The target is a secreted protein from Streptosporangiales.

Target sequence: MTPLRTATGLALAAVLVSIAPSAAQAAAGPADTTAAKTTQWGPTYSPGRKAKALGSLTASDEDHEDIPAAGTVRISGRLHDLTRKGTACGWAVFRVTYRTPDGNLPFRHRSVSTCSYGTSKPFAFAYHDVYEVELKVCAEPKAAKPSLTCLYAGTWKVLYVSS

Starting nanobody (VHH), numbered sequentially along the chain: QVQLQESGGGLVQAGGSLRLSCTTSGFTSYTKRLSWFRQAPGEEREFVGAIRWSSGSTDYADSVKGRFTISRDNAKNTFYLQMNSLKTEDTAVYYCAKFTRLSGSPYVSIIRYWGQGTQVTVSS

The two are predicted to dock like this:
Amino acid sequence: MTPLRTATGLALAAVLVSIAPSAAQAAAGPADTTAAKTTQWGPTYSPGRKAKALGSLTASDEDHEDIPAAGTVRISGRLHDLTRKGTACGWAVFRVTYRTPDGNLPFRHRSVSTCSYGTSKPFAFAYHDVYEVELKVCAEPKAAKPSLTCLYAGTWKVLYVSS
Amino acid sequence: QVQLQESGGGLVQAGGSLRLSCTTSGFTSYTKRLSWFRQAPGEEREFVGAIRWSSGSTDYADSVKGRFTISRDNAKNTFYLQMNSLKTEDTAVYYCAKFTRLSGSPYVSIIRYWGQGTQVTVSS
């Protein structure tokens, strides 16, 4: 004959969740932004097919203004040096045109290079307020940066234009 | 013809407030972004802030954030710059502006519409 002792329940302390700083975009309507769009691009070849690049581009938060821009553009892919002897390097040069508050559309270059035949070099980067992305692929001797010919001559492939 | 007209400039003491107005005409119903710029003597024109007409969302230069507020009145085709806690560094000619691109060109061309400007002078 042993009397049963009642077990007292353990009260778990409530965790107070701190409210994060208010979102500055609370005034924006629920449909102000466009869903992310991903496209595959390439392969794109250098003259003489001595290098190639291919990949994907994701554009998000397109604002559809009078001079439109994507809030973010993410670019990823691979670069191949197709020269068997390895005396030339493959270059992928991106020309990223962005929108400034004063309504200008300046650009900047972003380059990737590889001098290794038979392998590929991955790349990934992102930009904000993007109007347009263009690609040039070149094959050139090893250097710290692309030549002026690679940067400025010839035809660029359009990968993205905001709308 | 597209037109922008500023009003409401004047002389104010440091720490004071002023509201500028920009009346717009000749724009289509699809005008989406309107901006305020300012230019101090001997300086380049600098961005102050902008509003997206459709959503009402705003953005501001760091130098004015928290002190200046942009709003709109759709019925009057007017938008406003409320300037609070004014500093002598805010002394400038203030412009409202609308920028657009030309369509149908293989090269991007930007059209910039400016108002005539309104003087704001902040005395110490």

All structures and all changes in binding described here are computational predictions, and none has been confirmed by measurement.

The first candidate carries F99N in the binder's CDR3, and predicted binding is reduced relative to the starting design. The substitution trades a hydrophobic ring for a small polar amide. Neither version can be placed reliably on the target, so there are no contacts to explain the difference. The starting design remains the current lead.

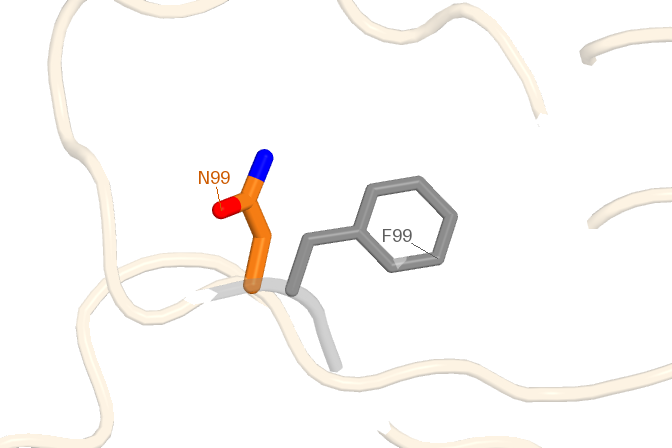
F99N, with the old binder laid onto the new pose, the old side chain gray and the new one orange; target residues, blue in the close-ups, are too distant to be drawn here. Each close-up shows one of several predicted models, with close polar atoms joined by dashes; the discussion ignores those that don't recur across predictions.

R101I, also in CDR3, is expected to enhance affinity. With arginine the binder has no well-defined position on the target, whereas with isoleucine it settles into one, and the new side chain rests against target I67 and Y131. These aliphatic and aromatic neighbors probably suit a branched hydrocarbon better than a long, charged side chain that is costly to remove from water. This candidate becomes the current lead.

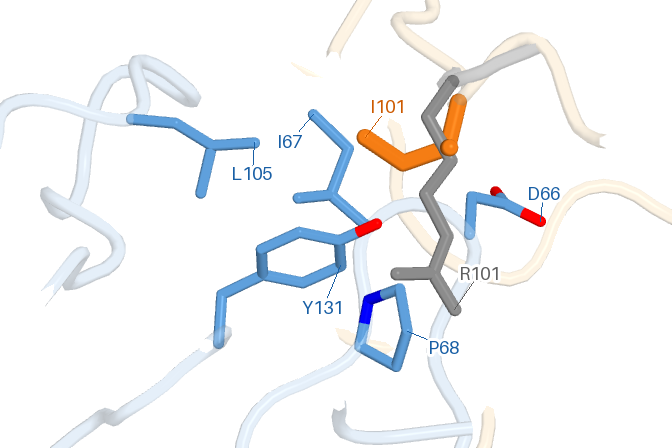
R101I with target D66, I67, P68, L105 and Y131, the old binder laid onto the new pose.

With F99R added to that lead, the modelled interaction gets much weaker. Binder F99 lies against target I67 and G103, and the arginine variant no longer docks convincingly. Neither of those target residues offers a countercharge, so the likely cost is a nonpolar contact exchanged for a poorly compensated charge.

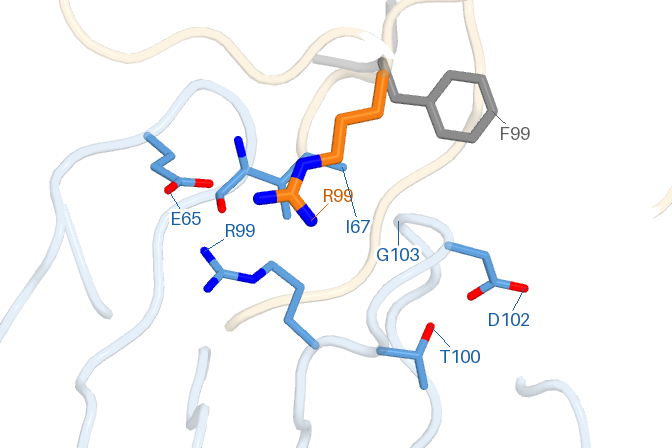
F99R laid onto the earlier pose, with target E65, I67, R99, T100, D102 and G103.

F99E puts the opposite charge at the same position, and the predicted effect is strongly negative. The ring that meets target I67 and G103 is again removed, and no reliable binding mode remains. Since both signs of charge fare badly, the problem appears to be polarity at a site that prefers a hydrophobic group.

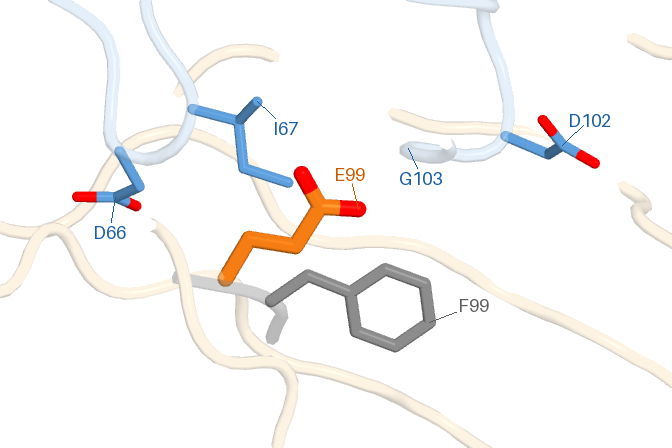
F99E laid onto the earlier pose, with target D66, I67, D102 and G103.

In CDR2, R52W is expected to reduce affinity sharply. Binder R52 lies along target E65 and forms a salt bridge with it, although it also sits near the like charge of target R99. Tryptophan would relieve that repulsion, but it gives up the ion pair and adds a rigid, bulky ring. Those costs seem to dominate, as the variant has no clear placement on the target.

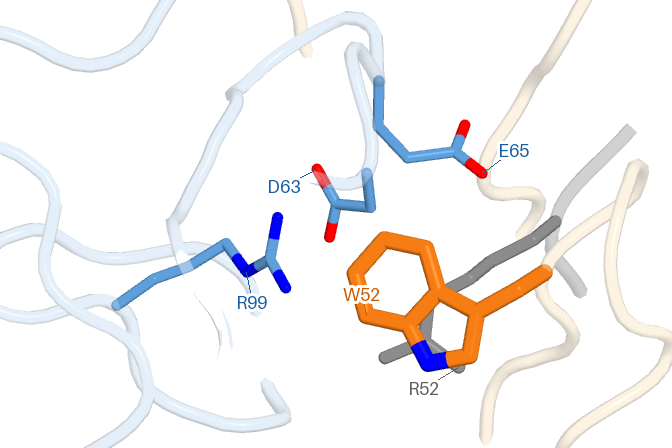
R52W with target D63, E65 and R99.

The candidate with F99W in CDR3 shows greatly reduced predicted binding. Tryptophan keeps the aromatic character of the phenylalanine that contacts target I67 and G103, yet the complex becomes poorly defined. Hydrophobicity alone is apparently insufficient here, and the larger indole may not fit so close to the target's backbone at G103.

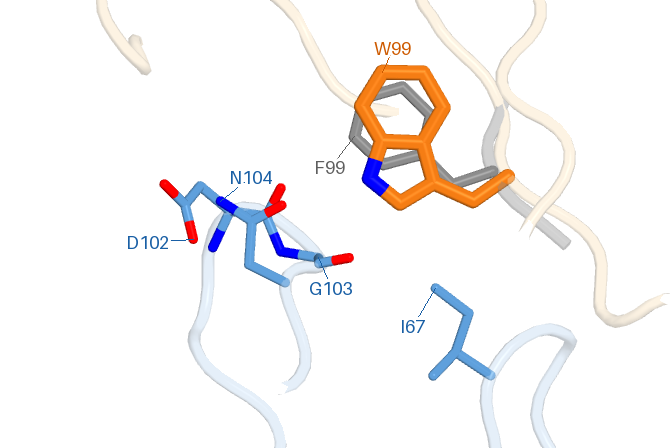
F99W laid onto the earlier pose, with target I67, D102, G103 and N104.

R33K/V108D changes CDR1 and CDR3 together, and the modelled interaction gets far weaker. In the current lead, binder R33 has a backbone hydrogen bond to target D66 and also bonds to the backbone of target P101, while binder V108 leans on target Y131. Lysine may not reproduce arginine's reach and hydrogen-bond geometry, and aspartate puts a charge against an aromatic ring. The variant lacks a dependable pose, and either substitution could be responsible.

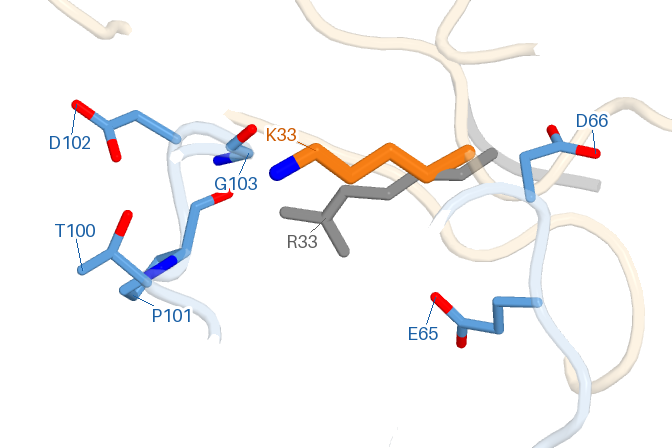
R33K from the R33K/V108D candidate, laid onto the earlier pose, with target E65, D66, T100, P101, D102 and G103.

For K98N, at the base of CDR3, the predicted effect is strongly negative. Binder K98 only grazes target D66, so direct contact does little to explain why the asparagine variant loses its defined position. One possibility is that the lysine's charge attracts the acidic target loop containing D63, E65 and D66, which would not require tight packing.

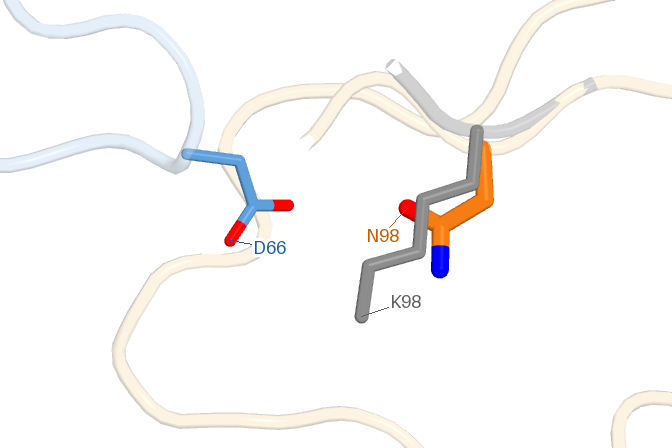
K98N laid onto the earlier pose, with target D66.

Combining two CDR3 substitutions as F99E/I110V is expected to reduce affinity substantially. In the current lead, binder F99 contacts target I67 and G103, and binder I110 sits against target I67, N104 and L105. The double variant cannot be docked with confidence. F99E is already very damaging alone, so this result says little about the valine.

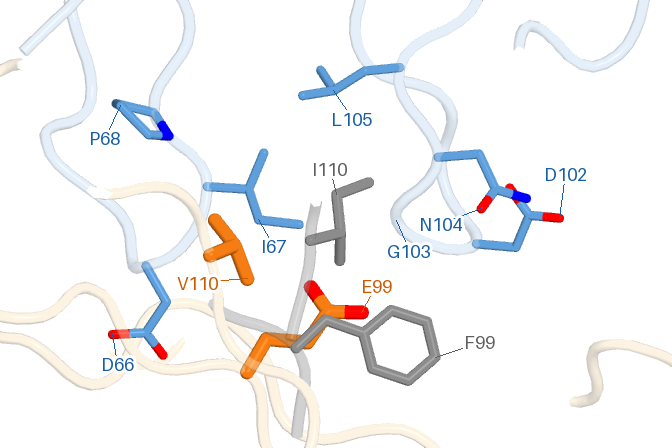
F99E/I110V laid onto the earlier pose, with target D66, I67, P68, D102, G103, N104 and L105.

With R112Y, near the end of CDR3, predicted binding is much reduced. Binder R112 hydrogen-bonds to target N104, and the tyrosine variant has no settled binding mode. Tyrosine can form hydrogen bonds too, but its hydroxyl is fixed on a rigid ring and may miss an amide that flexible arginine reaches. The lost positive charge could also matter.

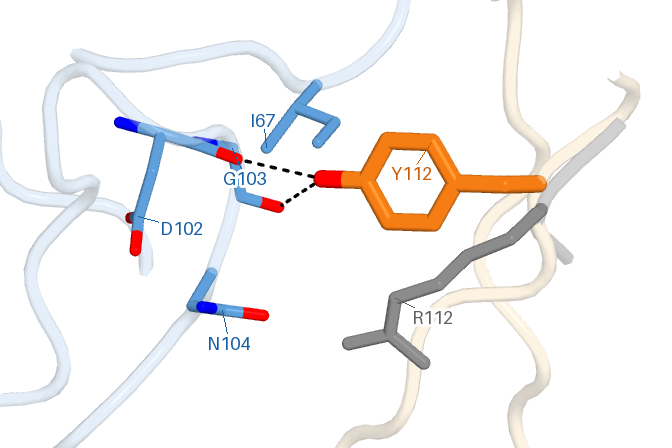
R112Y with target I67, D102, G103 and N104.

R33G/T100S shortens one side chain in CDR1 and another in CDR3, and the modelled interaction weakens greatly. Glycine has no side chain to replace the bond from binder R33 to the backbone of target P101, and it may loosen the loop. Binder T100 makes only glancing contact with target D66 and I67. That makes position 33 the more plausible cause, but the variant's placement is uncertain and neither substitution is isolated.

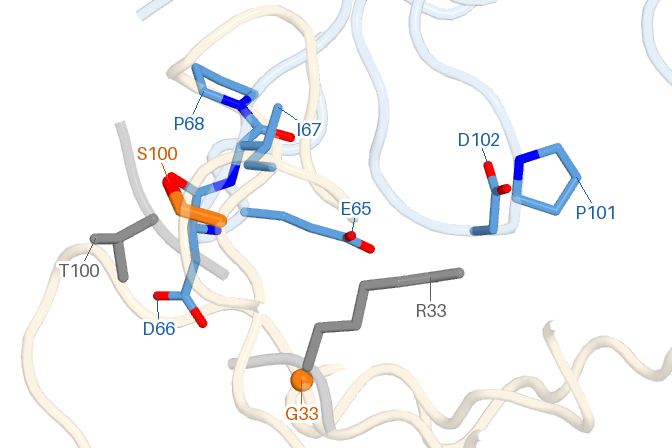
R33G/T100S laid onto the earlier pose, with target E65, D66, I67, P68, P101 and D102.

S54H, in CDR2, has a negative predicted effect. The serine just brushes target E65, while the histidine finds no lasting contact. The binder shifts, and its R33 now lies against target E65 and forms a salt bridge with it. These contacts do not account for the decline, but they show that an added ion pair need not mean a better interface overall.

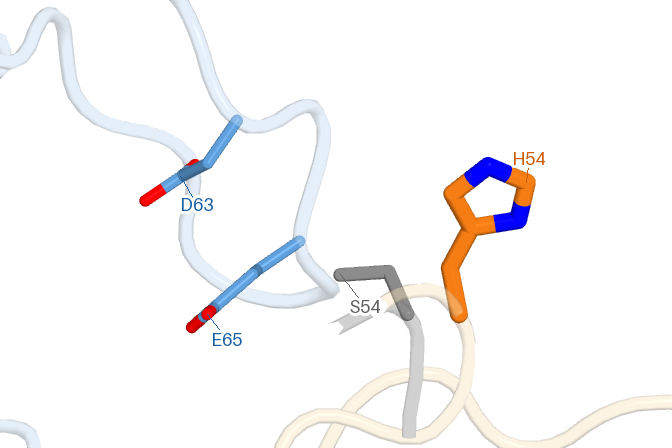
S54H with target D63 and E65.

I110V on its own is expected to reduce affinity by a large margin. The isoleucine in CDR3 touches target I67 on one loop and N104 and L105 on another. Valine is shorter by just a methylene group, yet the binder can no longer be placed reliably, which suggests that the full reach of isoleucine is needed to fill this space. The current lead still carries R101I alone.

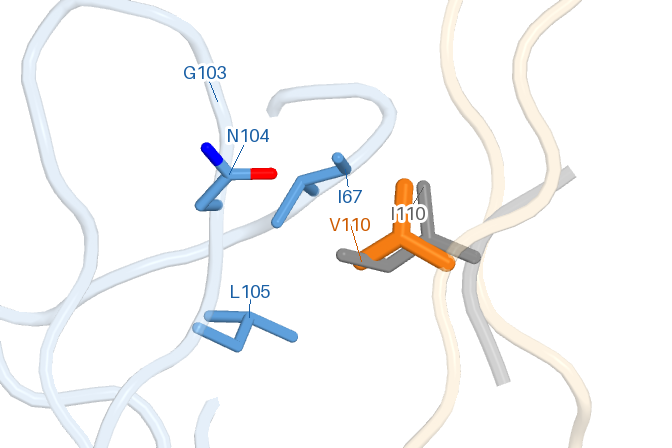
I110V with target I67, G103, N104 and L105.

With R52K/S103R, in CDR2 and CDR3, predicted binding is improved. Binder K52 keeps the packing and salt bridge with target E65, without arginine's close approach to target R99. Binder S103 has no consistent partner, whereas R103 lies against target Y131 and hydrogen-bonds both to it and to the backbone of target S162. Elsewhere, binder I101 gains contact with target P68, while binder R33 loses its backbone bond to target D66 and binder I110 loses contact with target I67.

The new arginine contacts and the eased repulsion are both plausible contributors, and their shares cannot be separated. Both substitutions join R101I in the current lead.

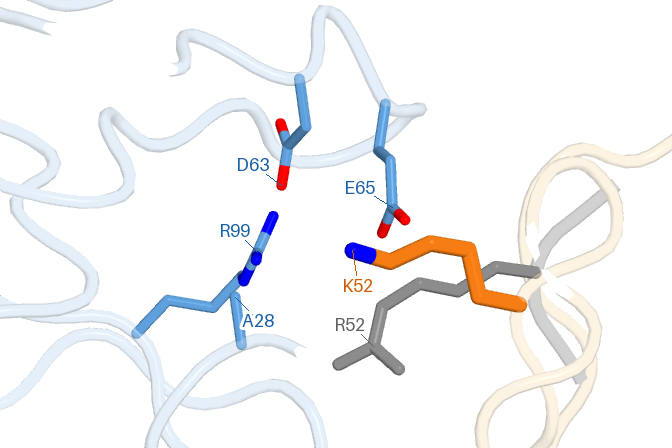
R52K from the R52K/S103R candidate, with target A28, D63, E65 and R99.

I101R restores the starting residue at this CDR3 position, and the modelled interaction gets much weaker. The isoleucine is nested among target I67, P68 and Y131, and with arginine in its place the complex is again ill-defined. Binder K52 and R103 do not compensate, which supports the view that this hydrophobic contact anchors the interface.

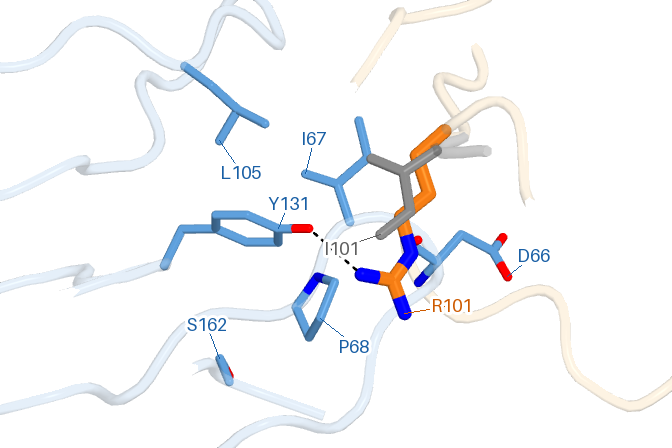
I101R with target D66, I67, P68, L105, Y131 and S162.

The predicted effect of T100R/R112Q, both in CDR3, is strongly negative. In the current lead, binder T100 rests against target D66 and binder R112 hydrogen-bonds to target N104. An arginine beside D66 is complementary in charge but may be too large for the threonine's space, and glutamine at 112 has less reach than arginine and no charge. The variant yields no trustworthy pose, and the cost cannot be assigned to either change.

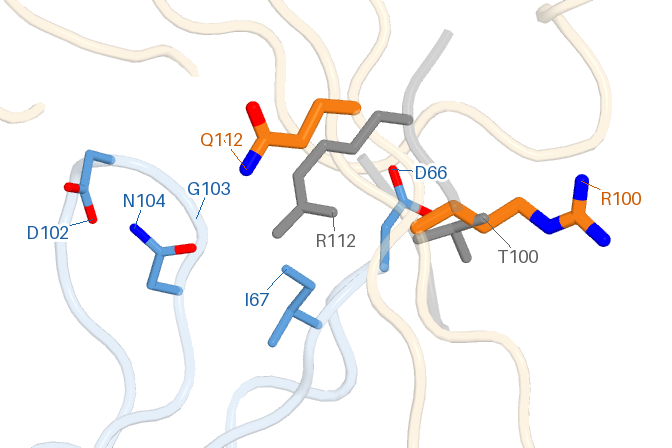
T100R/R112Q with target D66, I67, D102, G103 and N104.

S29F/R112S, pairing CDR1 with CDR3, is expected to reduce affinity markedly. Binder position 29 has no persistent target contact with either side chain, while serine at 112 gives up the hydrogen bond to target N104. Binder V108 also loses contact with target Y131, although binder R33 regains its backbone bond to target D66. Loss of R112 is the likelier cause, in line with the other substitutions there, but an effect of F29 on loop shape is not excluded.

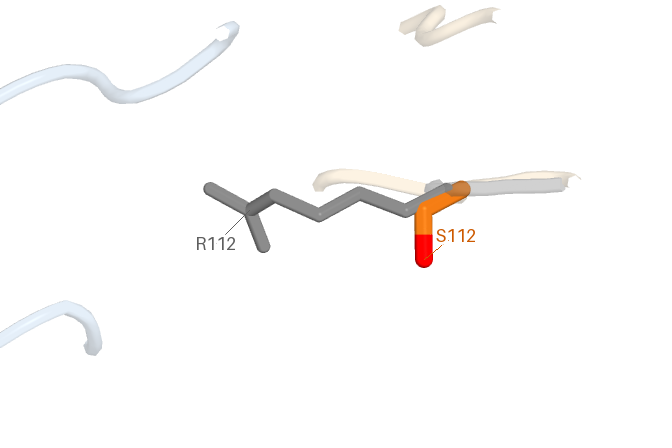
R112S from the S29F/R112S candidate, the old binder laid onto the new pose, with no target residue near enough to be drawn.

With F99I in CDR3, the modelled interaction gets stronger. In the current lead the phenylalanine contacts target G103, and isoleucine does the same, so the contact partners do not explain the gain. Taken with the asparagine, arginine, glutamate and tryptophan results, all obtained on earlier leads, it suggests a preference for a compact nonpolar side chain. The substitution is carried forward.

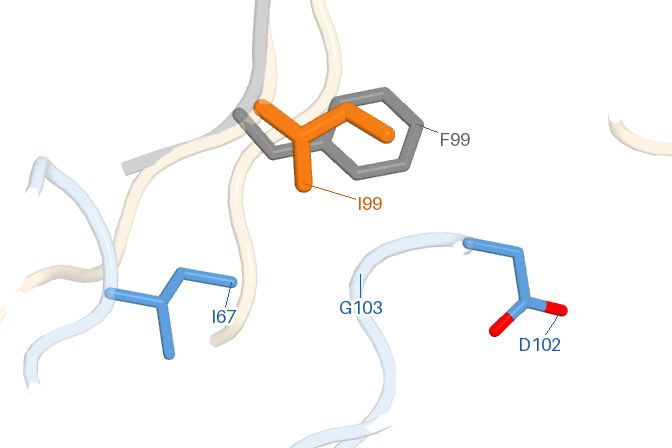
F99I with target I67, D102 and G103.

The best design of the series carries R52K/F99I/R101I/S103R. Its predicted binding is greatly improved over the starting design, and its interface is modelled with moderate confidence.

Final sequence: QVQLQESGGGLVQAGGSLRLSCTTSGFTSYTKRLSWFRQAPGEEREFVGAIKWSSGSTDYADSVKGRFTISRDNAKNTFYLQMNSLKTEDTAVYYCAKITILRGSPYVSIIRYWGQGTQVTVSS

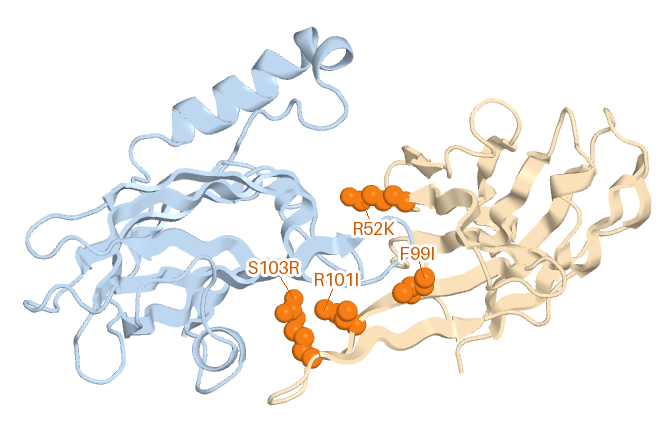
The whole final complex, with the target pale blue, the binder pale orange and the side chains that differ from the start as orange spheres.

The predictions favor a binder whose CDR3 brings closely sized hydrophobic side chains to a site made mostly of target loops. The best-supported choice is isoleucine at binder position 101, against target I67, P68 and Y131. Isoleucine is also favored at 99, against target G103, and at 110, against target N104 and L105. Binder V108 adds contact with target Y131, and framework F37 and F47 cover the target's P101 and D102 region, although none of these is tested individually.

Around that core, the models favor long, positively charged hydrogen-bond donors. Binder K98 pairs with target D66 and binder R112 bonds to target N104, and a single substitution at either is costly. Binder R33 bonds to target D66 and P101, and binder R103 to target Y131 and S162, though their value is inferred from paired substitutions. Binder K32 and K52 lie along the acidic loop at target E65, and the smaller binder T100 bonds to the backbone of target D66.

The predictions argue against polar, charged or oversized residues at binder position 99, arginine at 101, shortening the side chain at 110, tryptophan at 52, histidine at 54, and giving up the basic residues at 98 and 112.